Mutating a nanobody against an S23 ribosomal protein

The target, an S23 ribosomal protein from the Parcubacteria group (possibly one domain of it): MGNIKSFKELKVWQKAHQLAIKIYQITKDFPSEEKFGLTSQIRRAAVSVASNIVEGFRRYSNKASKNFYDISDGSLEELKYQLLLSVELGYIEQNIYNESLNLAEEISKMLHAWSKTQM

The starting nanobody: EVQLVESGGGLVQAGGSLRLSCAASGSISDAIVVGWYRQAPGKQRVVVASIFDDGTTYYSNSVKGRFTISRDNAKNTVYLQMNSLKPEDTAVYYCWLFDSDLRDYWGQGTQVTVSS

Modelled complex:
């Protein structure tokens, strides 16, 4: 049976959770006309990153786990675009964009490693 | 640059044990994951076991319960304790490191042969 962990103990999840919280804080100041547009979309993508890590960790099978980690990385790529759009529209400052992008890139590297272990 | 050197392979009878070691030339603390792959004759190289920088381990179903992966960051070494060996475990075992720059590093491999 080995070393059974909660997803909360995973560094990749902790980073994804941190990013999701950061996105919710950042988007509090977005224009109200974005409430059902970019604000909703970027928050959904951020939550999807963390939630798909949780699904992959459940160990359904190697193929299923890899699929969830790849879906998580896909959501992360969507989020990176939405962050770029947010800074280009002037909704966030460059330093907030850089910090958020650096965290997203770190998570992406971890997701690649996790996906490779399922091959 | 990281160089990986495997040791501990050899010939063993079914039911026996071996311990593989993988010495890294640099710090393994920068690695996202380190582990072991194996390649049986005529087959693809497949994952055996891995250990992440947060201590999380993964084992393929074929070795779960029989093999144990561990790491010693101070010695920059990864170990694979292989118990209850079966003829189907016969393969070249490769140490593998995946770093934070998405680079794969592979050892030269060590032969493990399990006889009936």
């Amino acid at each position: 049976m080995g070393n059974i962990k909660s997803f909360k103990e995973l560094k990749v999840w902790q980073k994804a959770h941190q990013l999701a919280i950061k996105i919710y804080q950042i988007t509090k100041d977005f224009p109200s006309e974005e409430k059902f547009g970019l604000t909703s979309q970027i928050r959904r993508a951020a939550v999807s990153v963390a939630s798909n890590i949780v699904e992959g960790f459940r160990r359904y099978s190697n193929k299923a786990s890899k699929n969830f980690y790849d879906i998580s990385d896909g959501s992360l790529e969507e989020l990176k675009y939405q962050l770029l759009l947010s800074v280009e529209l002037g909704y966030i400052e460059q330093n907030i964009y850089n910090e958020s992008l650096n965290l997203a890139e770190e998570i992406s590297k971890m997701l690649h490693a996790w996906s490779k272990t399922q091959m | 640059e990281v160089q990986l050197v495997e040791s501990g392979g050899g010939l063993v009878q079914a039911g026996g044990s071996l311990r593989l070691s993988c010495a890294a030339s640099g710090s393994i603390s920068d690695a996202i994951v380190v582990g072991w792959y194996r390649q049986a004759p005529g087959k693809q190289r497949v994952v055996v076991a891995s250990i992440f920088d947060d201590g999380t381990t993964y084992y393929s179903n074929s070795v779960k319960g029989r093999f144990t992966i561990s790491r010693d960051n101070a010695k920059n070494t990864v170990y694979l304790q292989m118990n209850s060996l079966k003829p189907e475990d016969t393969a070249v075992y490769y140490c593998w490191l995946f770093d934070s720059d998405l680079r794969d590093y592979w050892g030269q491999g060590t032969q493990v042969t399990v006889s009936s």

The site centres on the target's C-terminal helix, from K109 onward, together with L10, K11 and their neighbours. The nanobody's CDR3 lies along the helix, while CDR2 touches the helix and reaches across to the N-terminal stretch. Numbering runs sequentially along each chain, without an antibody scheme. Every structure and every verdict on binding here comes from computation, not measurement. Each variant is built on and compared with the baseline, meaning the best design so far.

The first variant changes S to Y at position 100 and D to F at position 104, both in CDR3, and the result is a large predicted loss. In the baseline, the S100 backbone hydrogen-bonds to target K109 and D104 forms a salt bridge with target K116. Phenylalanine cannot make that bridge, but the variant has no reliable pose and neither mutation can be singled out.

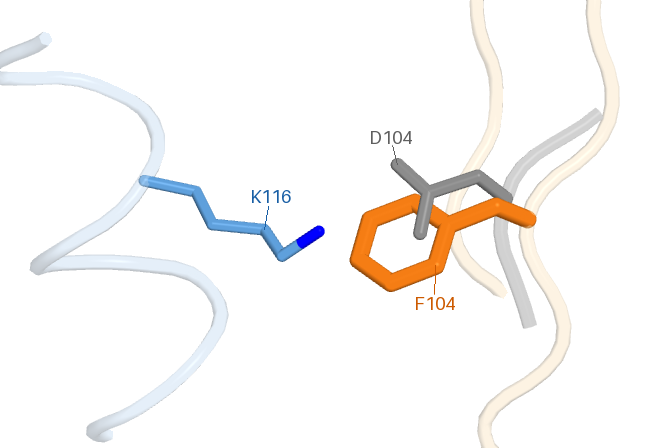
D to F at position 104 near target K116, overlaid on the earlier pose, with the old side chain gray, the new one orange and target residues blue. These views use one predicted model apiece and draw its polar contacts as dashes; the text follows the consensus of the predictions, so the two can differ.

With V to F at position 33 in CDR1 and G to W at position 55 in CDR2, predicted binding falls sharply. V33 only grazes target A113 and T117, and G55 only brushes target K5. The rings may not fit, though the placement is too uncertain to tell.

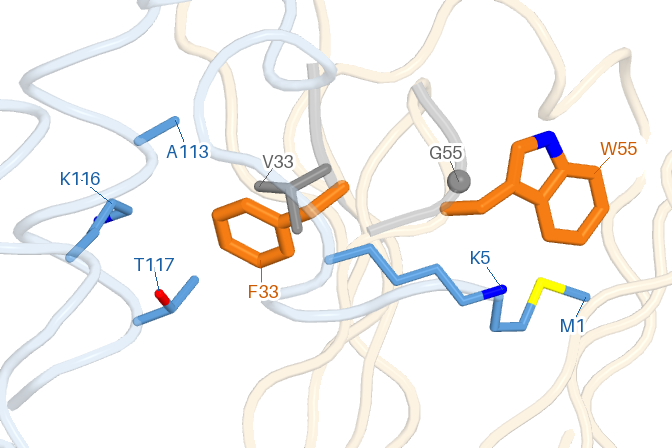
V to F at position 33 and G to W at position 55, with target M1, K5, A113, K116 and T117.

Changing S to V at position 100 reduces predicted binding. The bond to target K109 uses the backbone, which valine also has, so a branched, nonpolar side chain may instead disturb the loop. No dependable pose is available to confirm this.

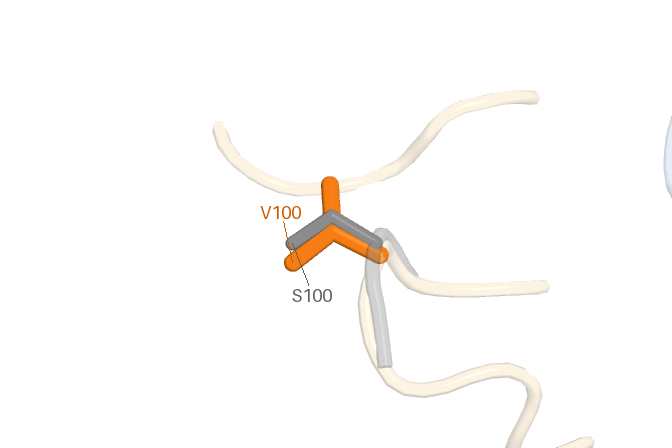
S to V at position 100, with no target residue near enough to draw.

Pairing S to K at position 50 in CDR2 with S to Y at position 100 brings a large predicted loss. S50 sits at the edge of target T117, and S100 bonds to K109. Both small residues become bulky, and the unresolved pose leaves their shares of the loss unknown.

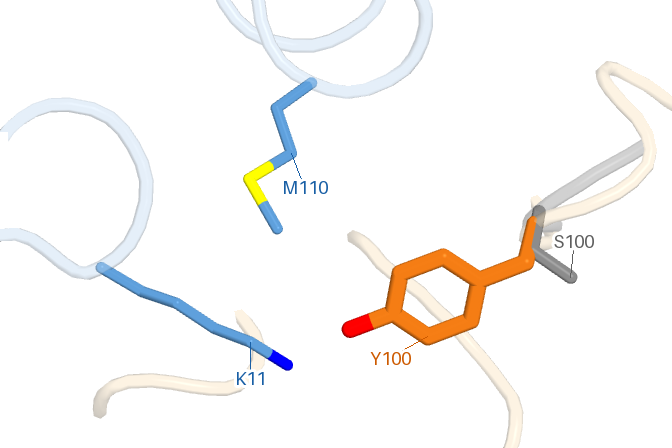
S to Y at position 100, overlaid on the earlier pose, with target K11 and M110.

D to G at position 54 in CDR2 gives a predicted loss. D54 rests against target K11 and bonds to its backbone, while its own backbone bonds to target K5. Glycine removes the side chain and probably loosens the turn, although the variant cannot be placed with confidence.

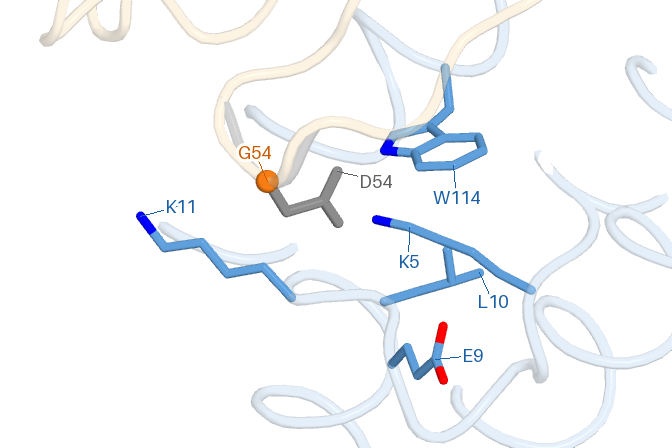
D to G at position 54, overlaid on the earlier pose, with target K5, E9, L10, K11 and W114.

For T to I at position 56 in CDR2, predicted binding is essentially unchanged. Isoleucine keeps threonine's packing on target L10 and W114, loses the hydrogen bond to K5 and adds contact with I4. Binder Y59 picks up target G2, while binder D54 loses its bond to K11. These trades seem to cancel, and the baseline stays.

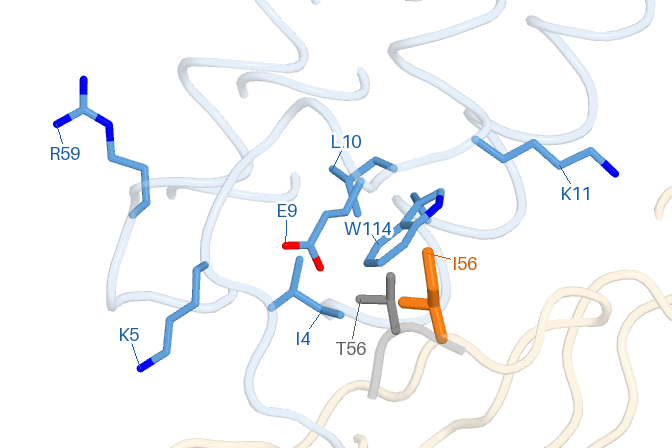
T to I at position 56, with target residues including I4, K5, L10 and W114.

V to M at position 34 in CDR1 lowers predicted binding. V34 makes no steady contact with the target and the variant has no trustworthy pose, so the contacts offer no explanation.

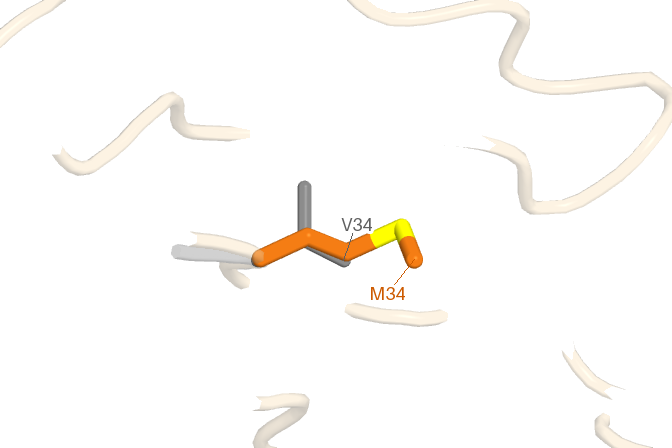
V to M at position 34, with no target residue in drawing range.

L to E at position 102 in CDR3 yields a large predicted gain. Leucine only packs against target K109, whereas glutamate also packs against and hydrogen-bonds to H112. An acid plausibly suits this lysine and histidine patch. The pose shifts, bringing binder S50 onto target T117 and binder Y58 onto I4 and W114, while CDR2 gives up polar links to K11 and K5. This variant becomes the baseline.

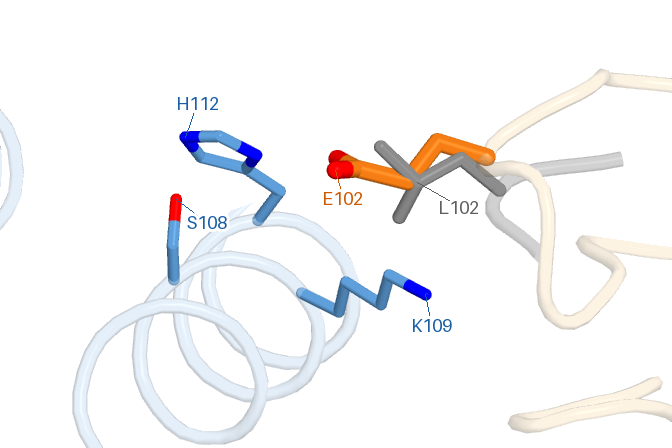
L to E at position 102, with target S108, K109 and H112.

Going from E to I at position 102 reduces predicted binding heavily. Like leucine, isoleucine touches only target K109. Binder D53 and D54 regain their polar links to target K11 and T56 packs on W114, while Y58 leaves I4 and W114. The recovered links do not compensate, which suggests that glutamate's hold on H112 matters more.

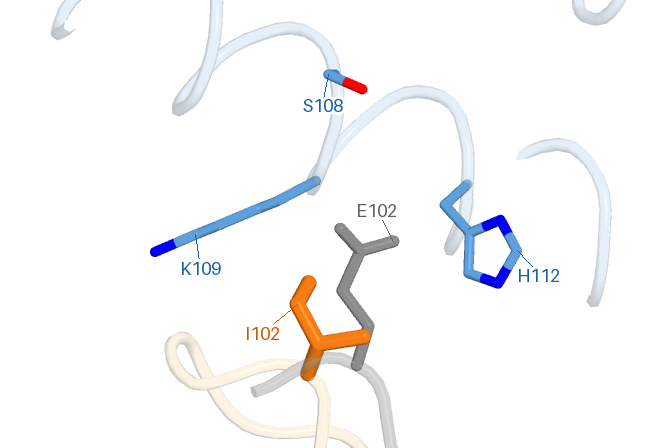
E to I at position 102, with target S108, K109 and H112.

F to K at position 52 in CDR2 leaves predicted binding about level. Phenylalanine lies on target A113, W114 and T117, but lysine touches M1 in a different pose altogether. The tie therefore says little about whether lysine suits the original patch, and the baseline keeps F52.

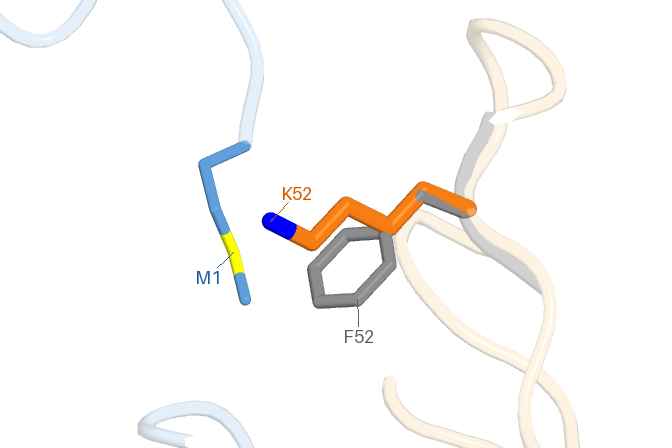
F to K at position 52, with the old binder overlaid on the new pose and target M1 drawn.

Combining G to R at position 55 with Y to T at position 58, both in CDR2, improves predicted binding. Position 55 has no steady target contact before or after, and T58 keeps target W114 but lets go of I4. Binder D53 recovers its salt bridge to target K11, D54 its bond to the K11 backbone, and T56 packs on L10. The loop seems to seat better, though neither mutation can take the credit alone. Both enter the baseline.

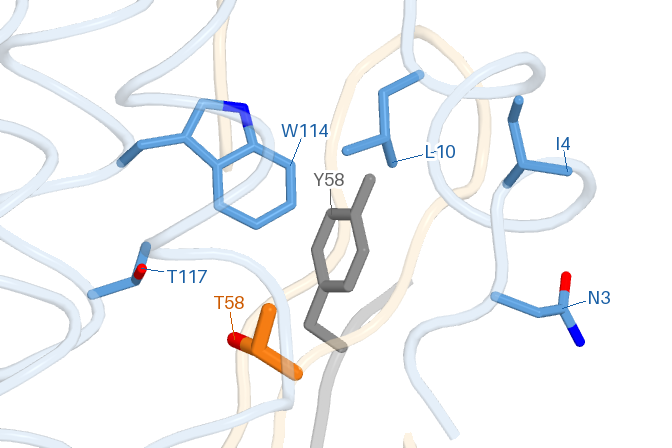
Y to T at position 58, with target N3, I4, L10, W114 and T117.

On this baseline, T to I at position 56 produces a large predicted loss. Isoleucine keeps target L10 but swaps W114 for F57 as the pose shifts. Binder F52 slides from target A113 and T117 to M110, and framework V47 leaves target M119, while D53 makes new contacts with K11. The same mutation was neutral earlier, so room for it apparently depends on the rest of the binder.

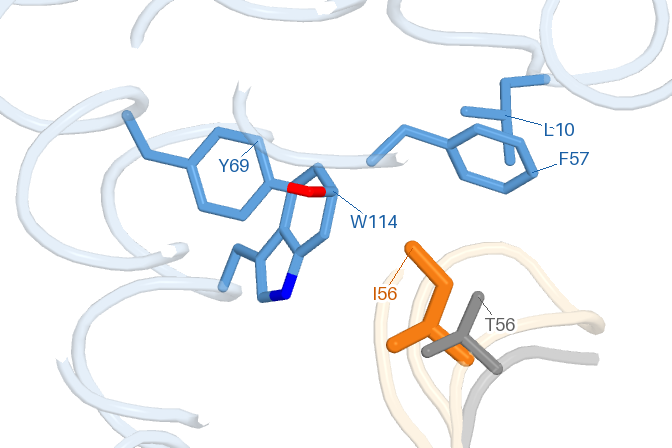
T to I at position 56, with the old binder overlaid on the new pose and target L10, F57, Y69 and W114 drawn.

After F to Y at position 52, predicted binding is reduced. Tyrosine stays on target W114 and T117 and adds a hydrogen bond to T117, but loses A113. In this pose, snug nonpolar packing may be worth more than the extra bond.

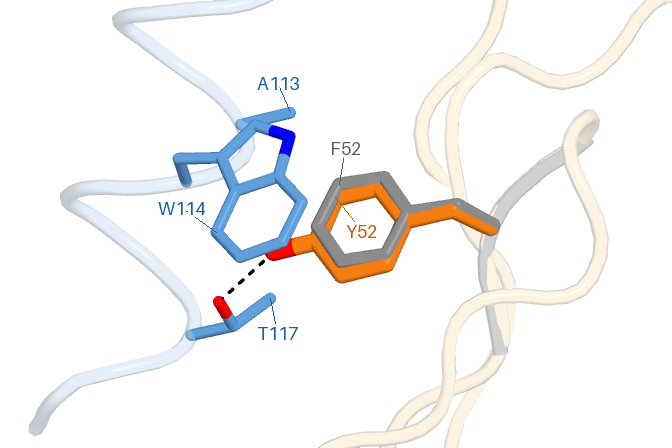
F to Y at position 52, with target A113, W114 and T117.

F to D at position 52 together with S to D at position 100 cuts predicted binding steeply. D52 hardly reaches target W114 and misses A113 and T117, and binder T56 comes off target L10. D100 retains the backbone bond to K109. The missing ring is the likelier cause, but the pair is not separated.

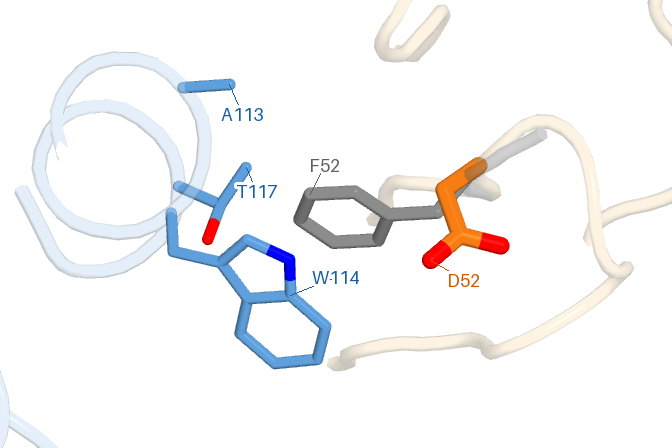
F to D at position 52, with target A113, W114 and T117.

D to E at position 54 plus D to V at position 104 is a large predicted loss. Glutamate lengthens the side chain that fits against target K11, and valine removes the charge that pairs with K116. Either could matter, and no clear pose emerges.

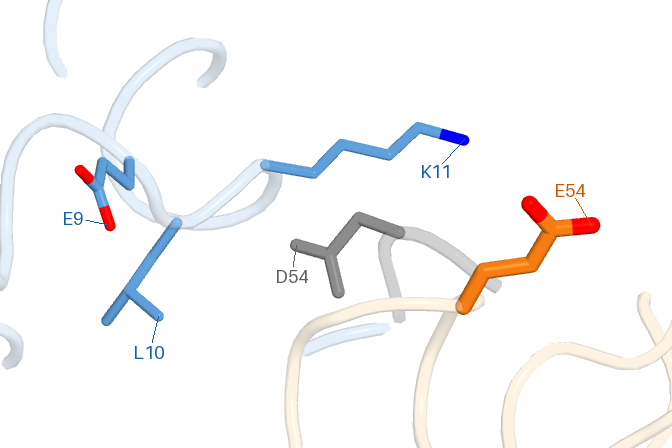
D to E at position 54, overlaid on the earlier pose, with target E9, L10 and K11.

Predicted binding drops with D to L at position 53 in CDR2. The salt bridge to target K11 disappears and leucine finds no steady partner. Binder D54 also loses its bond to K11, and T56 lifts off target L10 and W114, so the bridge appears to steady the loop in this baseline.

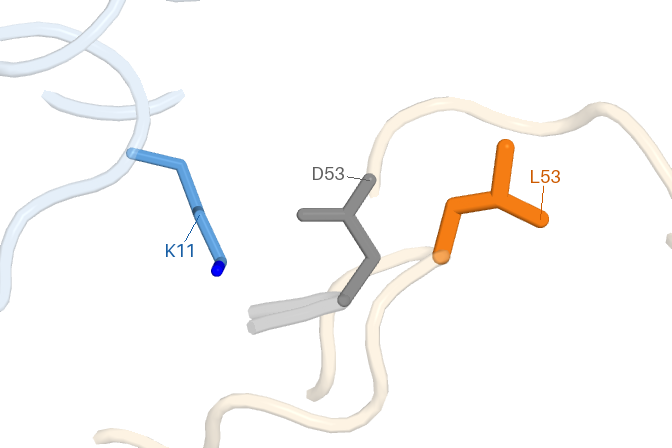
D to L at position 53, with target K11.

S to D at position 50 causes a large predicted loss. Serine packs against target T117, and a charge may be costly in such close quarters. That remains a guess, since the variant's pose is uncertain.

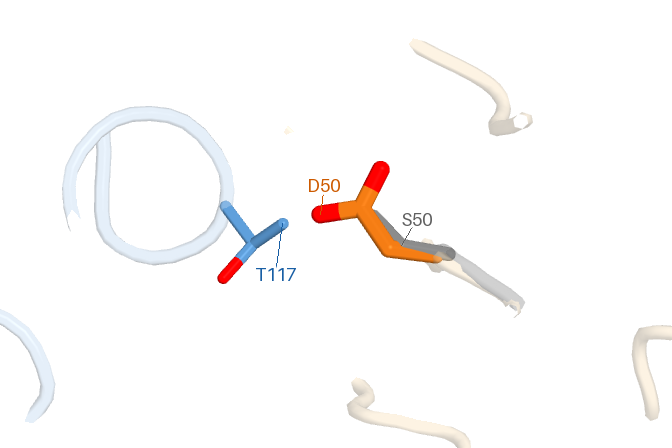
S to D at position 50, overlaid on the earlier pose, with target T117.

With V to H at position 33 and D to Y at position 54, predicted binding is greatly reduced. H33 packs on target T117, which valine only grazed, but Y54 has none of aspartate's hold on K11. The nanobody takes a different pose, and either mutation could be responsible.

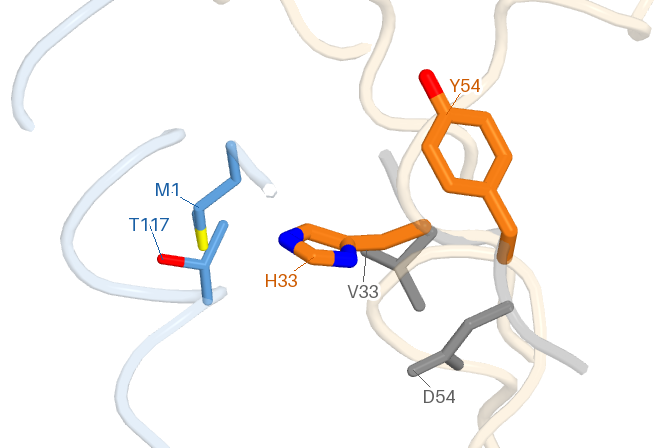
V to H at position 33 and D to Y at position 54, with the old binder overlaid on the new pose and target M1 and T117 drawn.

S to E at position 100 makes no real difference to predicted binding, and the baseline stands. The backbone bond to target K109 persists and the side chain adds no contact. Given the earlier loss with valine, this position may tolerate polar, flexible residues better than branched, nonpolar ones.

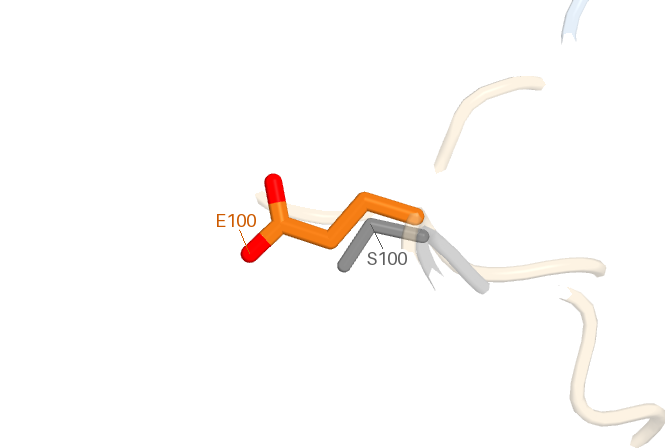
S to E at position 100, with no target residue close enough to show.

The best design overall carries G to R at position 55, Y to T at position 58 and L to E at position 102. It has a confidently modelled interface and a large predicted gain over the start.

Its sequence: EVQLVESGGGLVQAGGSLRLSCAASGSISDAIVVGWYRQAPGKQRVVVASIFDDRTTTYSNSVKGRFTISRDNAKNTVYLQMNSLKPEDTAVYYCWLFDSDERDYWGQGTQVTVSS

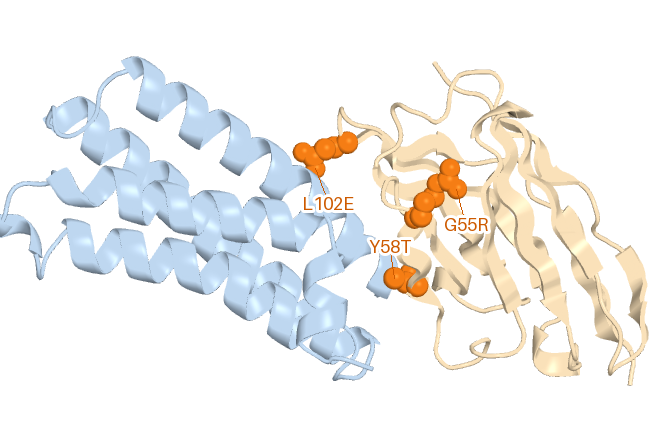
The whole final complex, with the target pale blue, the binder pale orange and the side chains that differ from the start as orange spheres.

The predictions favor a binder with a nonpolar centre and acids facing the target's lysines. Along the target helix, binder F52 covers A113, W114 and T117, flanked by I32, W96 and F98, while framework Y37 bonds to the K116 backbone. Those four supporting residues are never varied, so their value is inferred from contacts. The clearest preference is for glutamate at binder position 102, against target K109 and H112. Aspartates at binder positions 53 and 54 suit target K11, and D104 pairs with K116, though it is never mutated alone.

The predictions also favor small, uncharged side chains at binder positions 50 and 56, serine or glutamate at 100, valine at 34, and R55 with T58 as a pair. They argue against replacing the interface acids with hydrophobic residues, putting a charge at 50, or exchanging F52's packing for a hydrogen bond. A mutation that looks harmless on one baseline is worth checking again on the next.